# Fitting a nanobody to a YcaO domain-containing protein

A proline sits on a strand of the target, its nonpolar ring just after a glutamate and near a leucine. The target is a YcaO domain-containing protein from Actinocatenispora, possibly a single domain of it, and the binder is a 112-residue nanobody.

Target sequence: MTDETTAYDAEHDTIDLAALTGGALPRRFAICTYSDDDGEPSLRYWGLQTADTAIGFGRGAVHSAASAERIARRLSLVYDVELLWLDPPPTSPDI

Starting nanobody: EVQLVESGGGLVQAGGSLRLSCVASGIDLDFAYAAWYRQPPGNERDWVATILIEMTFIADSVKGRFTVSRDNAKNTLYLQMNSLEPEDTATYYCWDHNRNIWGQGTLVTVSS

A model of the two together, with the target as the first chain:
């Protein structure tokens, strides 16, 4: 039997998600490429960036890397790319 | 059924302005990823502008003269066209990427 009931909640009766995650919530991102012909954007991936992991998905695939910037850099070997953050940058977290 | 209907086209003098509208019907669309294209008479369709999330993108040929926007409360995508030139004469189409649907087009004619 695990002891995760209310009996131990004297110190953990309220969980602060920001403190548990190190002060940063996941940020959403998108990665776009631009057409060489006319500059038209094309959305390649949607994704989430945690503190040390980025997961992007789109076109029926899932990719992971240490950061959204690394995923975008791989694409930049072939395409003109831009990483777009959908959430504001984190404030100065108390990590 | 979901449909896109463009309006606001017509005949305008060079240097004039028009605002095109694209209204989604059938359901509410957010136009999170949508675009305007134009097809000049006798030519292939060209990309004009894209709205993607909170970003807008404009083709170089019309940058500084055209802007794209949306009004989610009215379920409408807009193309504001200023300083129109005869080369802007075309049928203008809106496109919603997420549902891959096109409008029927609205004709813009710019006279010199």
């Amino acid at each position: 039997m695990t002891d995760e009931t209310t009996a131990y909640d004297a110190e953990h009766d309220t969980i602060d998600l920001a403190a548990l995650t190190g002060g940063a919530l996941p940020r959403r991102f998108a990665i776009c490429t631009y057409s060489d012909d006319d500059g038209e954007p094309s959305l390649r991936y949607w994704g989430l960036q945690t503190a040390d992991t980025a997961i992007g998905f789109g076109r029926g695939a899932v990719h992971s890397a240490a950061s959204a910037e690394r995923i975008a850099r791989r694409l930049s070997l072939v395409y003109d790319v831009e990483l777009l953050w959908l959430d504001p940058p984190p404030t100065s977290p108390d990590i | 059924e979901v449909q896109l209907v463009e309006s606001g086209g017509g005949l305008v003098q060079a240097g004039g302005s028009l605002r095109l509208s694209c209204v989604a019907s059938g359901i509410d669309l957010d136009f999170a990823y949508a675009a305007w294209y134009r097809q000049p008479p006798g030519n292939e369709r060209d990309w004009v502008a894209t709205i993607l999330i909170e970003m807008t993108f404009i083709a170089d040929s019309v940058k500084g003269r055209f802007t794209v926007s949306r009004d989610n409360a009215k379920n409408t995508l807009y193309l504001q066209m200023n300083s129109l030139e005869p080369e802007d004469t075309a049928t203008y189409y809106c496109w919603d990427h997420n549902r891959n649907i096109w409008g029927q087009g609205t004709l813009v004619t710019v006279s010199s």

Every structure here comes from a model, and every effect on binding is predicted from those structures, not measured. Numbering runs sequentially along each chain, without an antibody scheme. Each mutant is built on the best design so far and compared with it.

## Mutant 1

Q: Binder T50, in CDR2, rests against the target's proline, P41. What does T50S do?

A: It is predicted to weaken binding and is dropped. The model finds no reliable placement for this mutant. Losing a methyl group may loosen the fit in this particular design, though no contacts are available to confirm it.

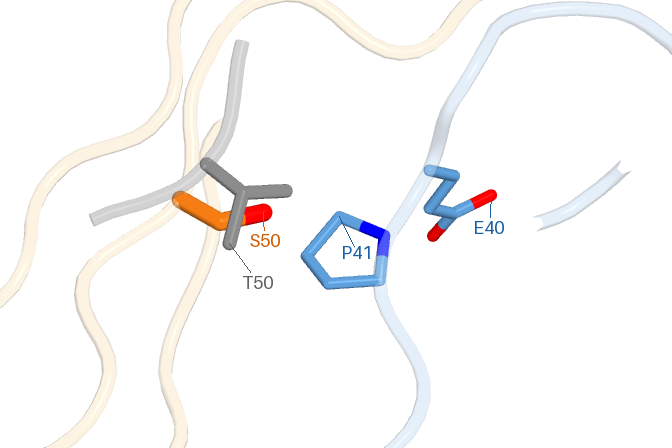
T50S near target E40 and P41, with the old side chain in gray, the new one in orange and target residues in blue. These views use one predicted model apiece and draw its polar contacts as dashes; the text counts only contacts that most of the models share.

## Mutant 2

Q: In the binder's CDR1, D30 has no lasting target contact, while Y33 hydrogen-bonds to the backbone of target P41 and L43 and leans on L43. Binder L52, in CDR2, touches target C32. How do D30E, Y33T and L52A fare together?

A: They are expected to hurt, so the starting design stays. The binding position becomes uncertain. Shortening two contacting side chains plausibly leaves gaps, but no single replacement can be blamed.

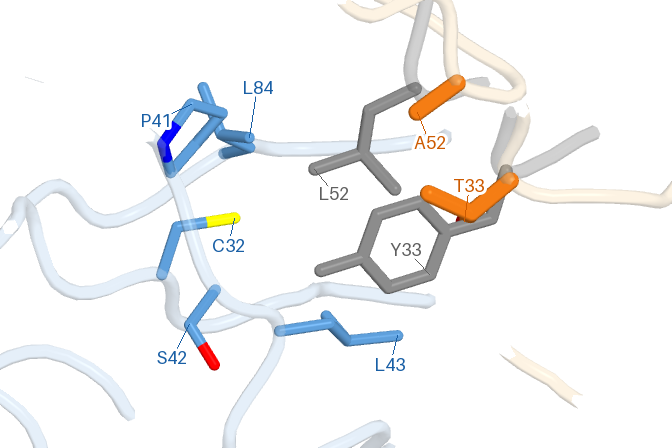
Y33T and L52A, overlaid on the earlier design's pose, with target C32, P41, S42, L43 and L84.

## Mutant 3

Q: Binder L52 touches target C32, binder I53 lies against target W46 and L86, and binder H97, in CDR3, has no regular partner. What follows from L52I, I53L and H97K?

A: The combination is predicted to strengthen binding, and all three are carried forward. I52 shifts to target P41 and L43, L53 keeps only L86, and K97 forms a salt bridge with target E40. Binder Y33 loses its hydrogen bond to P41. Pairing lysine's positive charge with the glutamate is a likely benefit, although the repacking could also contribute.

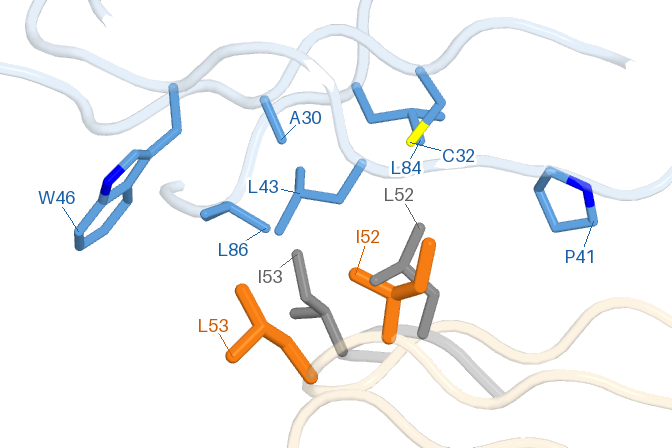
L52I and I53L among target A30, C32, P41, L43, W46, L84 and L86.

## Mutant 4

Q: Binder M55, in CDR2, now sits against target L84 and L86. What is the effect of M55L?

A: This is expected to help, and it joins the best design so far. L55 touches the same leucines, so the contacts alone do not explain the gain. A branched, less flexible side chain may settle more readily on this nonpolar patch.

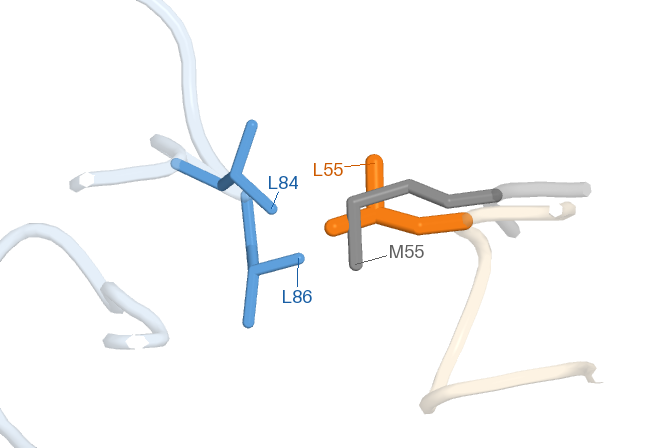
M55L beside target L84 and L86.

## Mutant 5

Q: Binder Y33 rests on target L43 and hydrogen-bonds to its backbone. Binder L29 (CDR1) and R99 (CDR3) make no consistent target contact. What happens with L29V, Y33S and R99N?

A: Binding is predicted to weaken, and the mutant is set aside. None of the new residues holds the target, and binder Y37 loses its hydrogen bond to target E40. Binder T50 gains a hydrogen bond to E40, K97 gains one to the P41 backbone, and I52 touches target S42. These apparently fail to compensate, perhaps because serine is too short to reach L43.

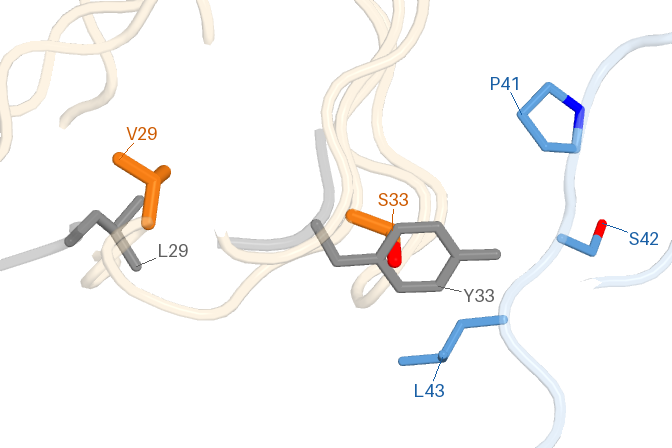
Y33S and L29V with target P41, S42 and L43.

## Mutant 6

Q: Binder D30 has no stable target partner, Y33 contacts the side chain and backbone of target L43, and T50 meets target P41. How does D30E with Y33Q and T50S compare?

A: The trio is predicted to strengthen binding and is kept. Q33 preserves both interactions with L43, S50 still meets P41, and E30 remains unengaged. Binder K97 adds hydrogen bonds to target S42 and the P41 backbone, while Y37 loses its bond to E40 and L53 leaves L86. Slimmer neighbors may let the lysine settle in. T50S alone was expected to hurt, so its effect may depend on context, or the other replacements may outweigh it.

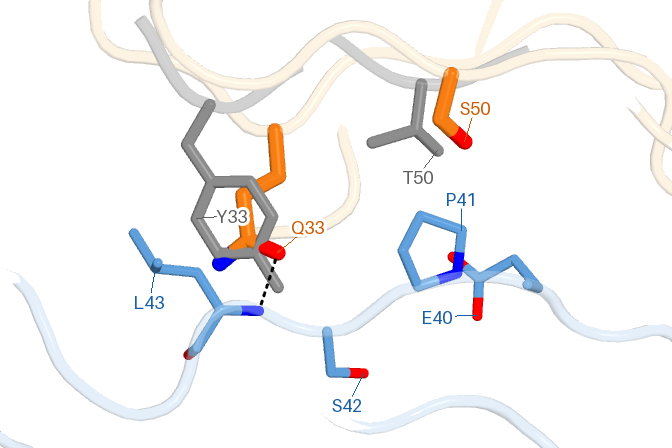
Y33Q and T50S along target E40, P41, S42 and L43.

## Mutant 7

Q: In the binder's CDR2, S50 touches target P41, I52 touches P41 and L43, and L55 touches L84 and L86. What do S50D, I52V and L55Y do?

A: They are predicted to weaken binding sharply and are discarded. No dependable bound arrangement emerges. Aspartate could be repelled by target E40, valine offers less surface, and tyrosine may crowd the leucines, but these effects cannot be separated.

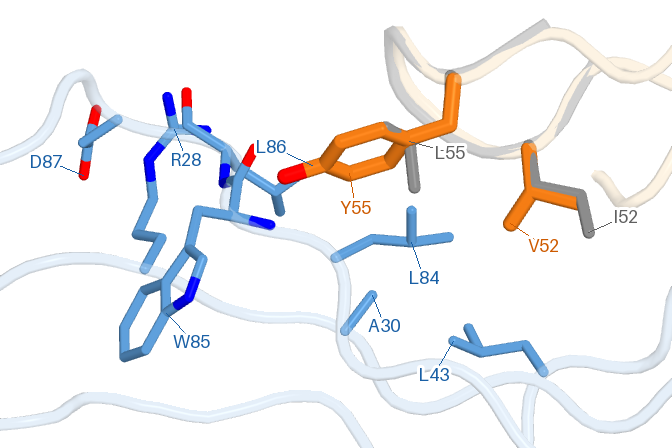
L55Y and I52V, overlaid on the earlier design's pose, with target R28, A30, L43, L84, W85, L86 and D87.

## Mutant 8

Q: Binder S50 lies against target P41, L53 now against W46, and L55 against L84 and L86. What comes of S50L, L53F and L55K?

A: The mutant is expected to hurt badly and is not kept. The model cannot place it with confidence. Larger side chains at 50 and 53 might not fit, and lysine brings a charge to a nonpolar patch.

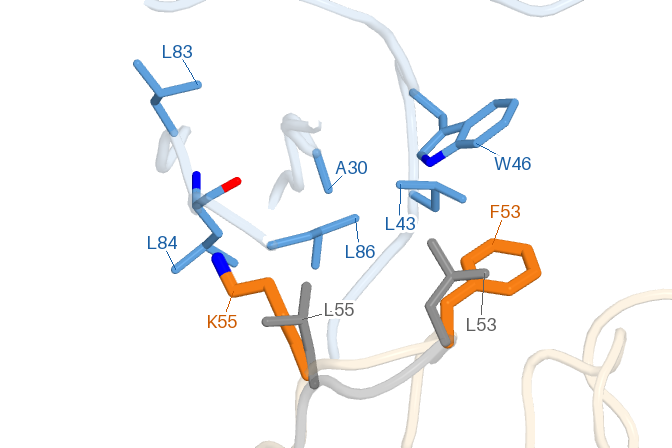
L53F and L55K, overlaid on the earlier design's pose, with target A30, L43, W46, L83, L84 and L86.

## Mutant 9

Q: Binder F57, in CDR2, contacts target Y34, P41 and L84. How does F57L fare?

A: This replacement alone is predicted to weaken binding greatly, so F57 stays. The mutant has no well-defined position on the target. Leucine is also hydrophobic, which suggests that the broad, flat ring is needed to span these partners.

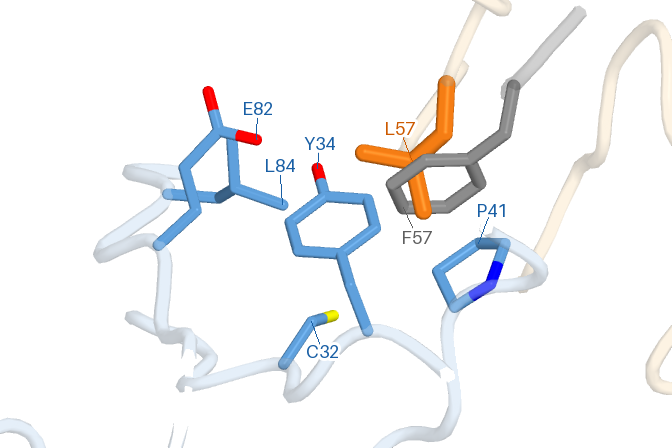
F57L with target C32, Y34, P41, E82 and L84.

## Mutant 10

Q: Binder Q33 lies against target L43 and hydrogen-bonds to its backbone. What does Q33M change?

A: It is expected to hurt, and glutamine is retained. M33 touches target S42 and L43, and binder K97 gains packing against E40, but the backbone hydrogen bond disappears. Methionine has similar reach without the amide, so that polar link probably matters more than added packing.

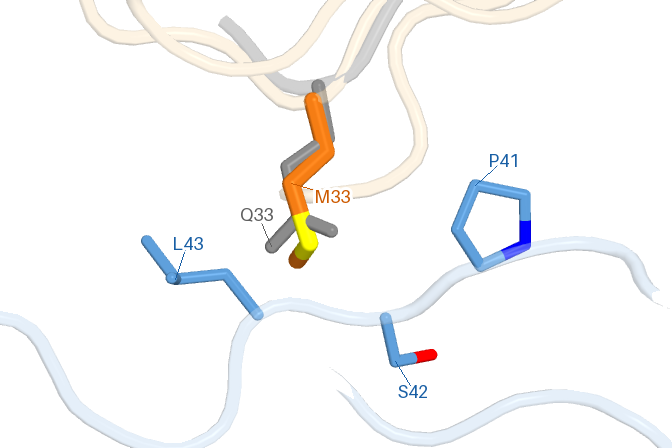
Q33M beside target P41, S42 and L43.

## Mutant 11

Q: Binder L53 touches target W46, and L55 touches L84 and L86. Between them, binder E54 forms a salt bridge with target R28 and rests on L86. What is the result of L53P, E54R and L55Y?

A: Binding is predicted to weaken severely, and none is adopted. The model settles on no trustworthy complex. Arginine would face a like charge at R28, proline could distort CDR2, and tyrosine adds bulk; any of these might be responsible.

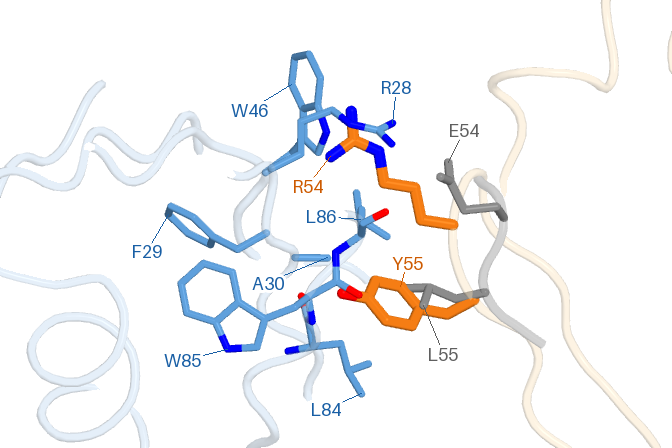
E54R and L55Y, overlaid on the earlier design's pose, with target R28, F29, A30, W46, L84, W85 and L86.

## Mutant 12

Q: Binder K97 forms a salt bridge with target E40 and hydrogen-bonds to S42 and the P41 backbone. What happens with K97N?

A: It is expected to hurt greatly, so lysine remains. The binder's placement is left unresolved. Asparagine is shorter and neutral: it cannot form the salt bridge and probably cannot reach the other partners.

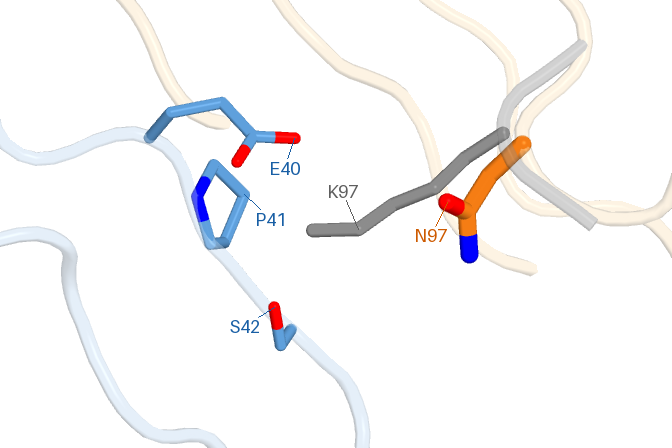
K97N, overlaid on the earlier design's pose, with target E40, P41 and S42.

## Mutant 13

Q: Binder A32, in CDR1, has no persistent target contact, S50 meets target P41, and K97 engages E40, P41 and S42. How do A32S, S50T and K97R perform?

A: Together they are predicted to weaken binding substantially and are dropped. S32 stays unengaged and T50 still touches P41. R97 keeps the salt bridge with E40 but lacks the hydrogen bonds to P41 and S42. Arginine's wide tip may fit poorly here, although the other replacements could share the cost.

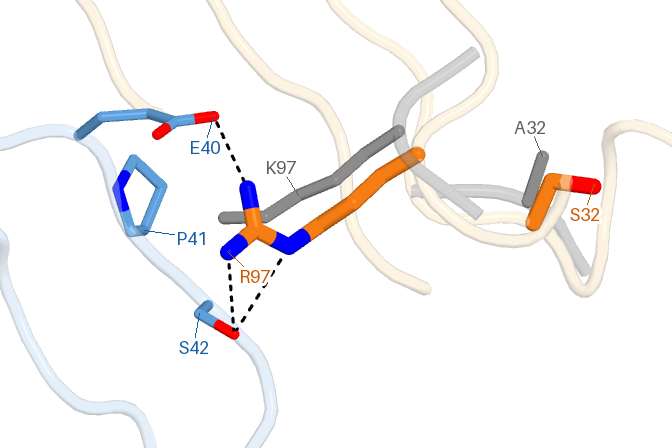
K97R and A32S with target E40, P41 and S42.

## Mutant 14

Q: Binder Q33 holds target L43, I52 touches P41 and L43, and F57 touches Y34, P41 and L84. What follows from Q33L, I52Y and F57L?

A: The set is expected to hurt considerably, leaving the best design so far unchanged. L33 loses touch with the target, Y52 keeps P41 but trades L43 for a hydrogen bond to E40, and L57 loses Y34. Binder S50 leaves P41. In the binder's framework, W47 leaves target D38, while Y37 hydrogen-bonds to D38 and packs against D38 and E40. These gains seem unable to offset losing L43 and Y34, and F57L was already costly alone.

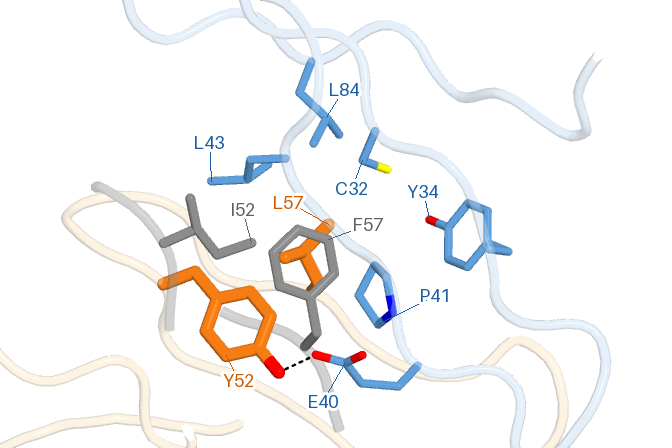
F57L and I52Y with target C32, Y34, E40, P41, L43 and L84.

## Mutant 15

Q: Binder I52 lies against target P41 and L43. What does I52V do by itself?

A: It is predicted to weaken binding, so isoleucine stays. V52 keeps L43 but no longer touches P41. Being one carbon shorter, valine likely cannot cover both.

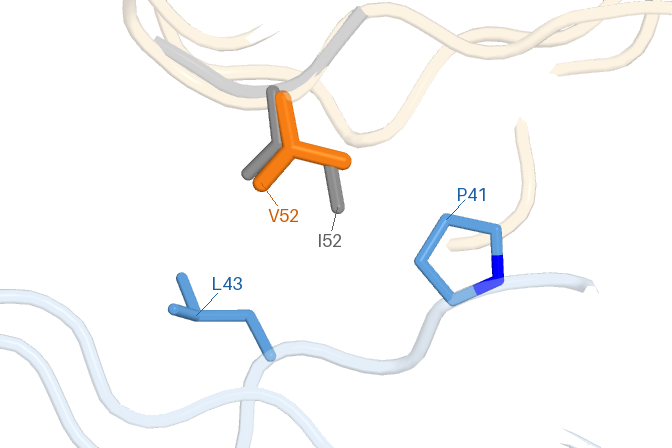
I52V beside target P41 and L43.

## Mutant 16

Q: Binder Q33 engages target L43, S50 touches P41, and K97 interacts with E40, P41 and S42. What is the effect of Q33S, S50V and K97V?

A: They are expected to hurt heavily and are discarded. No convincing docked structure results. The likely cause is removing the long polar side chains that reach this strand, though each replacement's share is unknown.

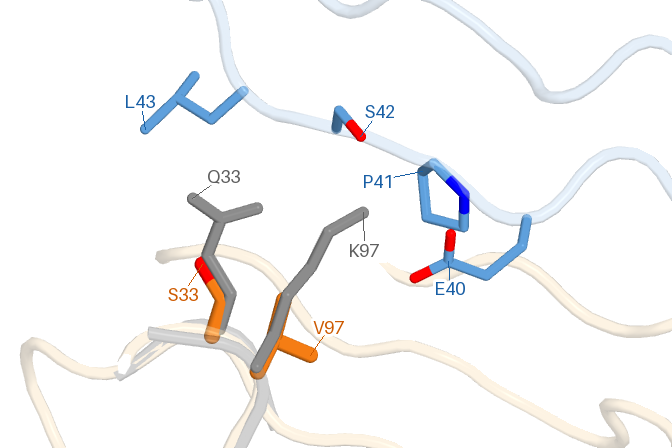
K97V and Q33S, overlaid on the earlier design's pose, with target E40, P41, S42 and L43.

## The resulting design

The best design overall is mutant 6, which carries D30E, Y33Q, T50S, L52I, I53L, M55L and H97K. It is predicted to bind far more strongly than the starting nanobody, with moderate confidence in the modelled interface.

Final sequence: EVQLVESGGGLVQAGGSLRLSCVASGIDLEFAQAAWYRQPPGNERDWVASIILELTFIADSVKGRFTVSRDNAKNTLYLQMNSLEPEDTATYYCWDKNRNIWGQGTLVTVSS

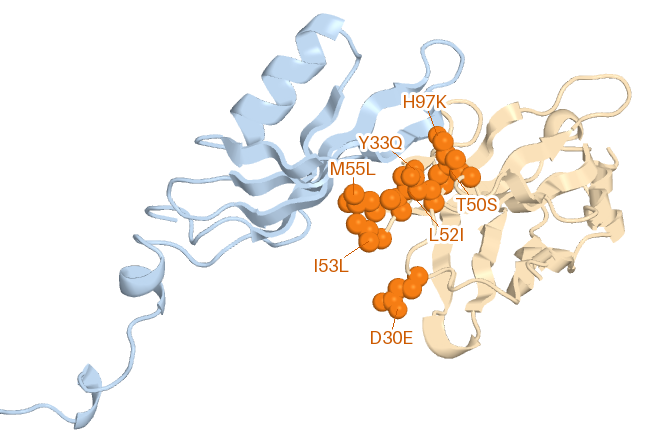
The whole final complex, with the target in pale blue, the binder in pale orange and side chains that differ from the start as orange spheres.

## What this target wants

The predictions favor a binder that meets the target strand from E40 to L43 with long polar side chains. Lysine at binder position 97 pairs with E40 and hydrogen-bonds to P41 and S42, while glutamine at 33 reaches the L43 backbone.

Around target P41, they favor close packing: an aromatic ring at binder 57 that extends to Y34 and L84, and isoleucine at 52 that also covers L43. Leucine at binder 55 suits target L84 and L86. Binder W47 against target D38 through P41, S50 against P41, L53 against W46 and E54 paired with R28 complete the interface, though their individual value is less certain.

The clearest predicted things to avoid are a short, neutral residue at binder 97, removing the ring at 57, shrinking 52 and losing the hydrogen bond at 33. Bulk or charge at 50 and 55, and a positive charge at 54, also look unfavorable, but that evidence comes only from combined replacements.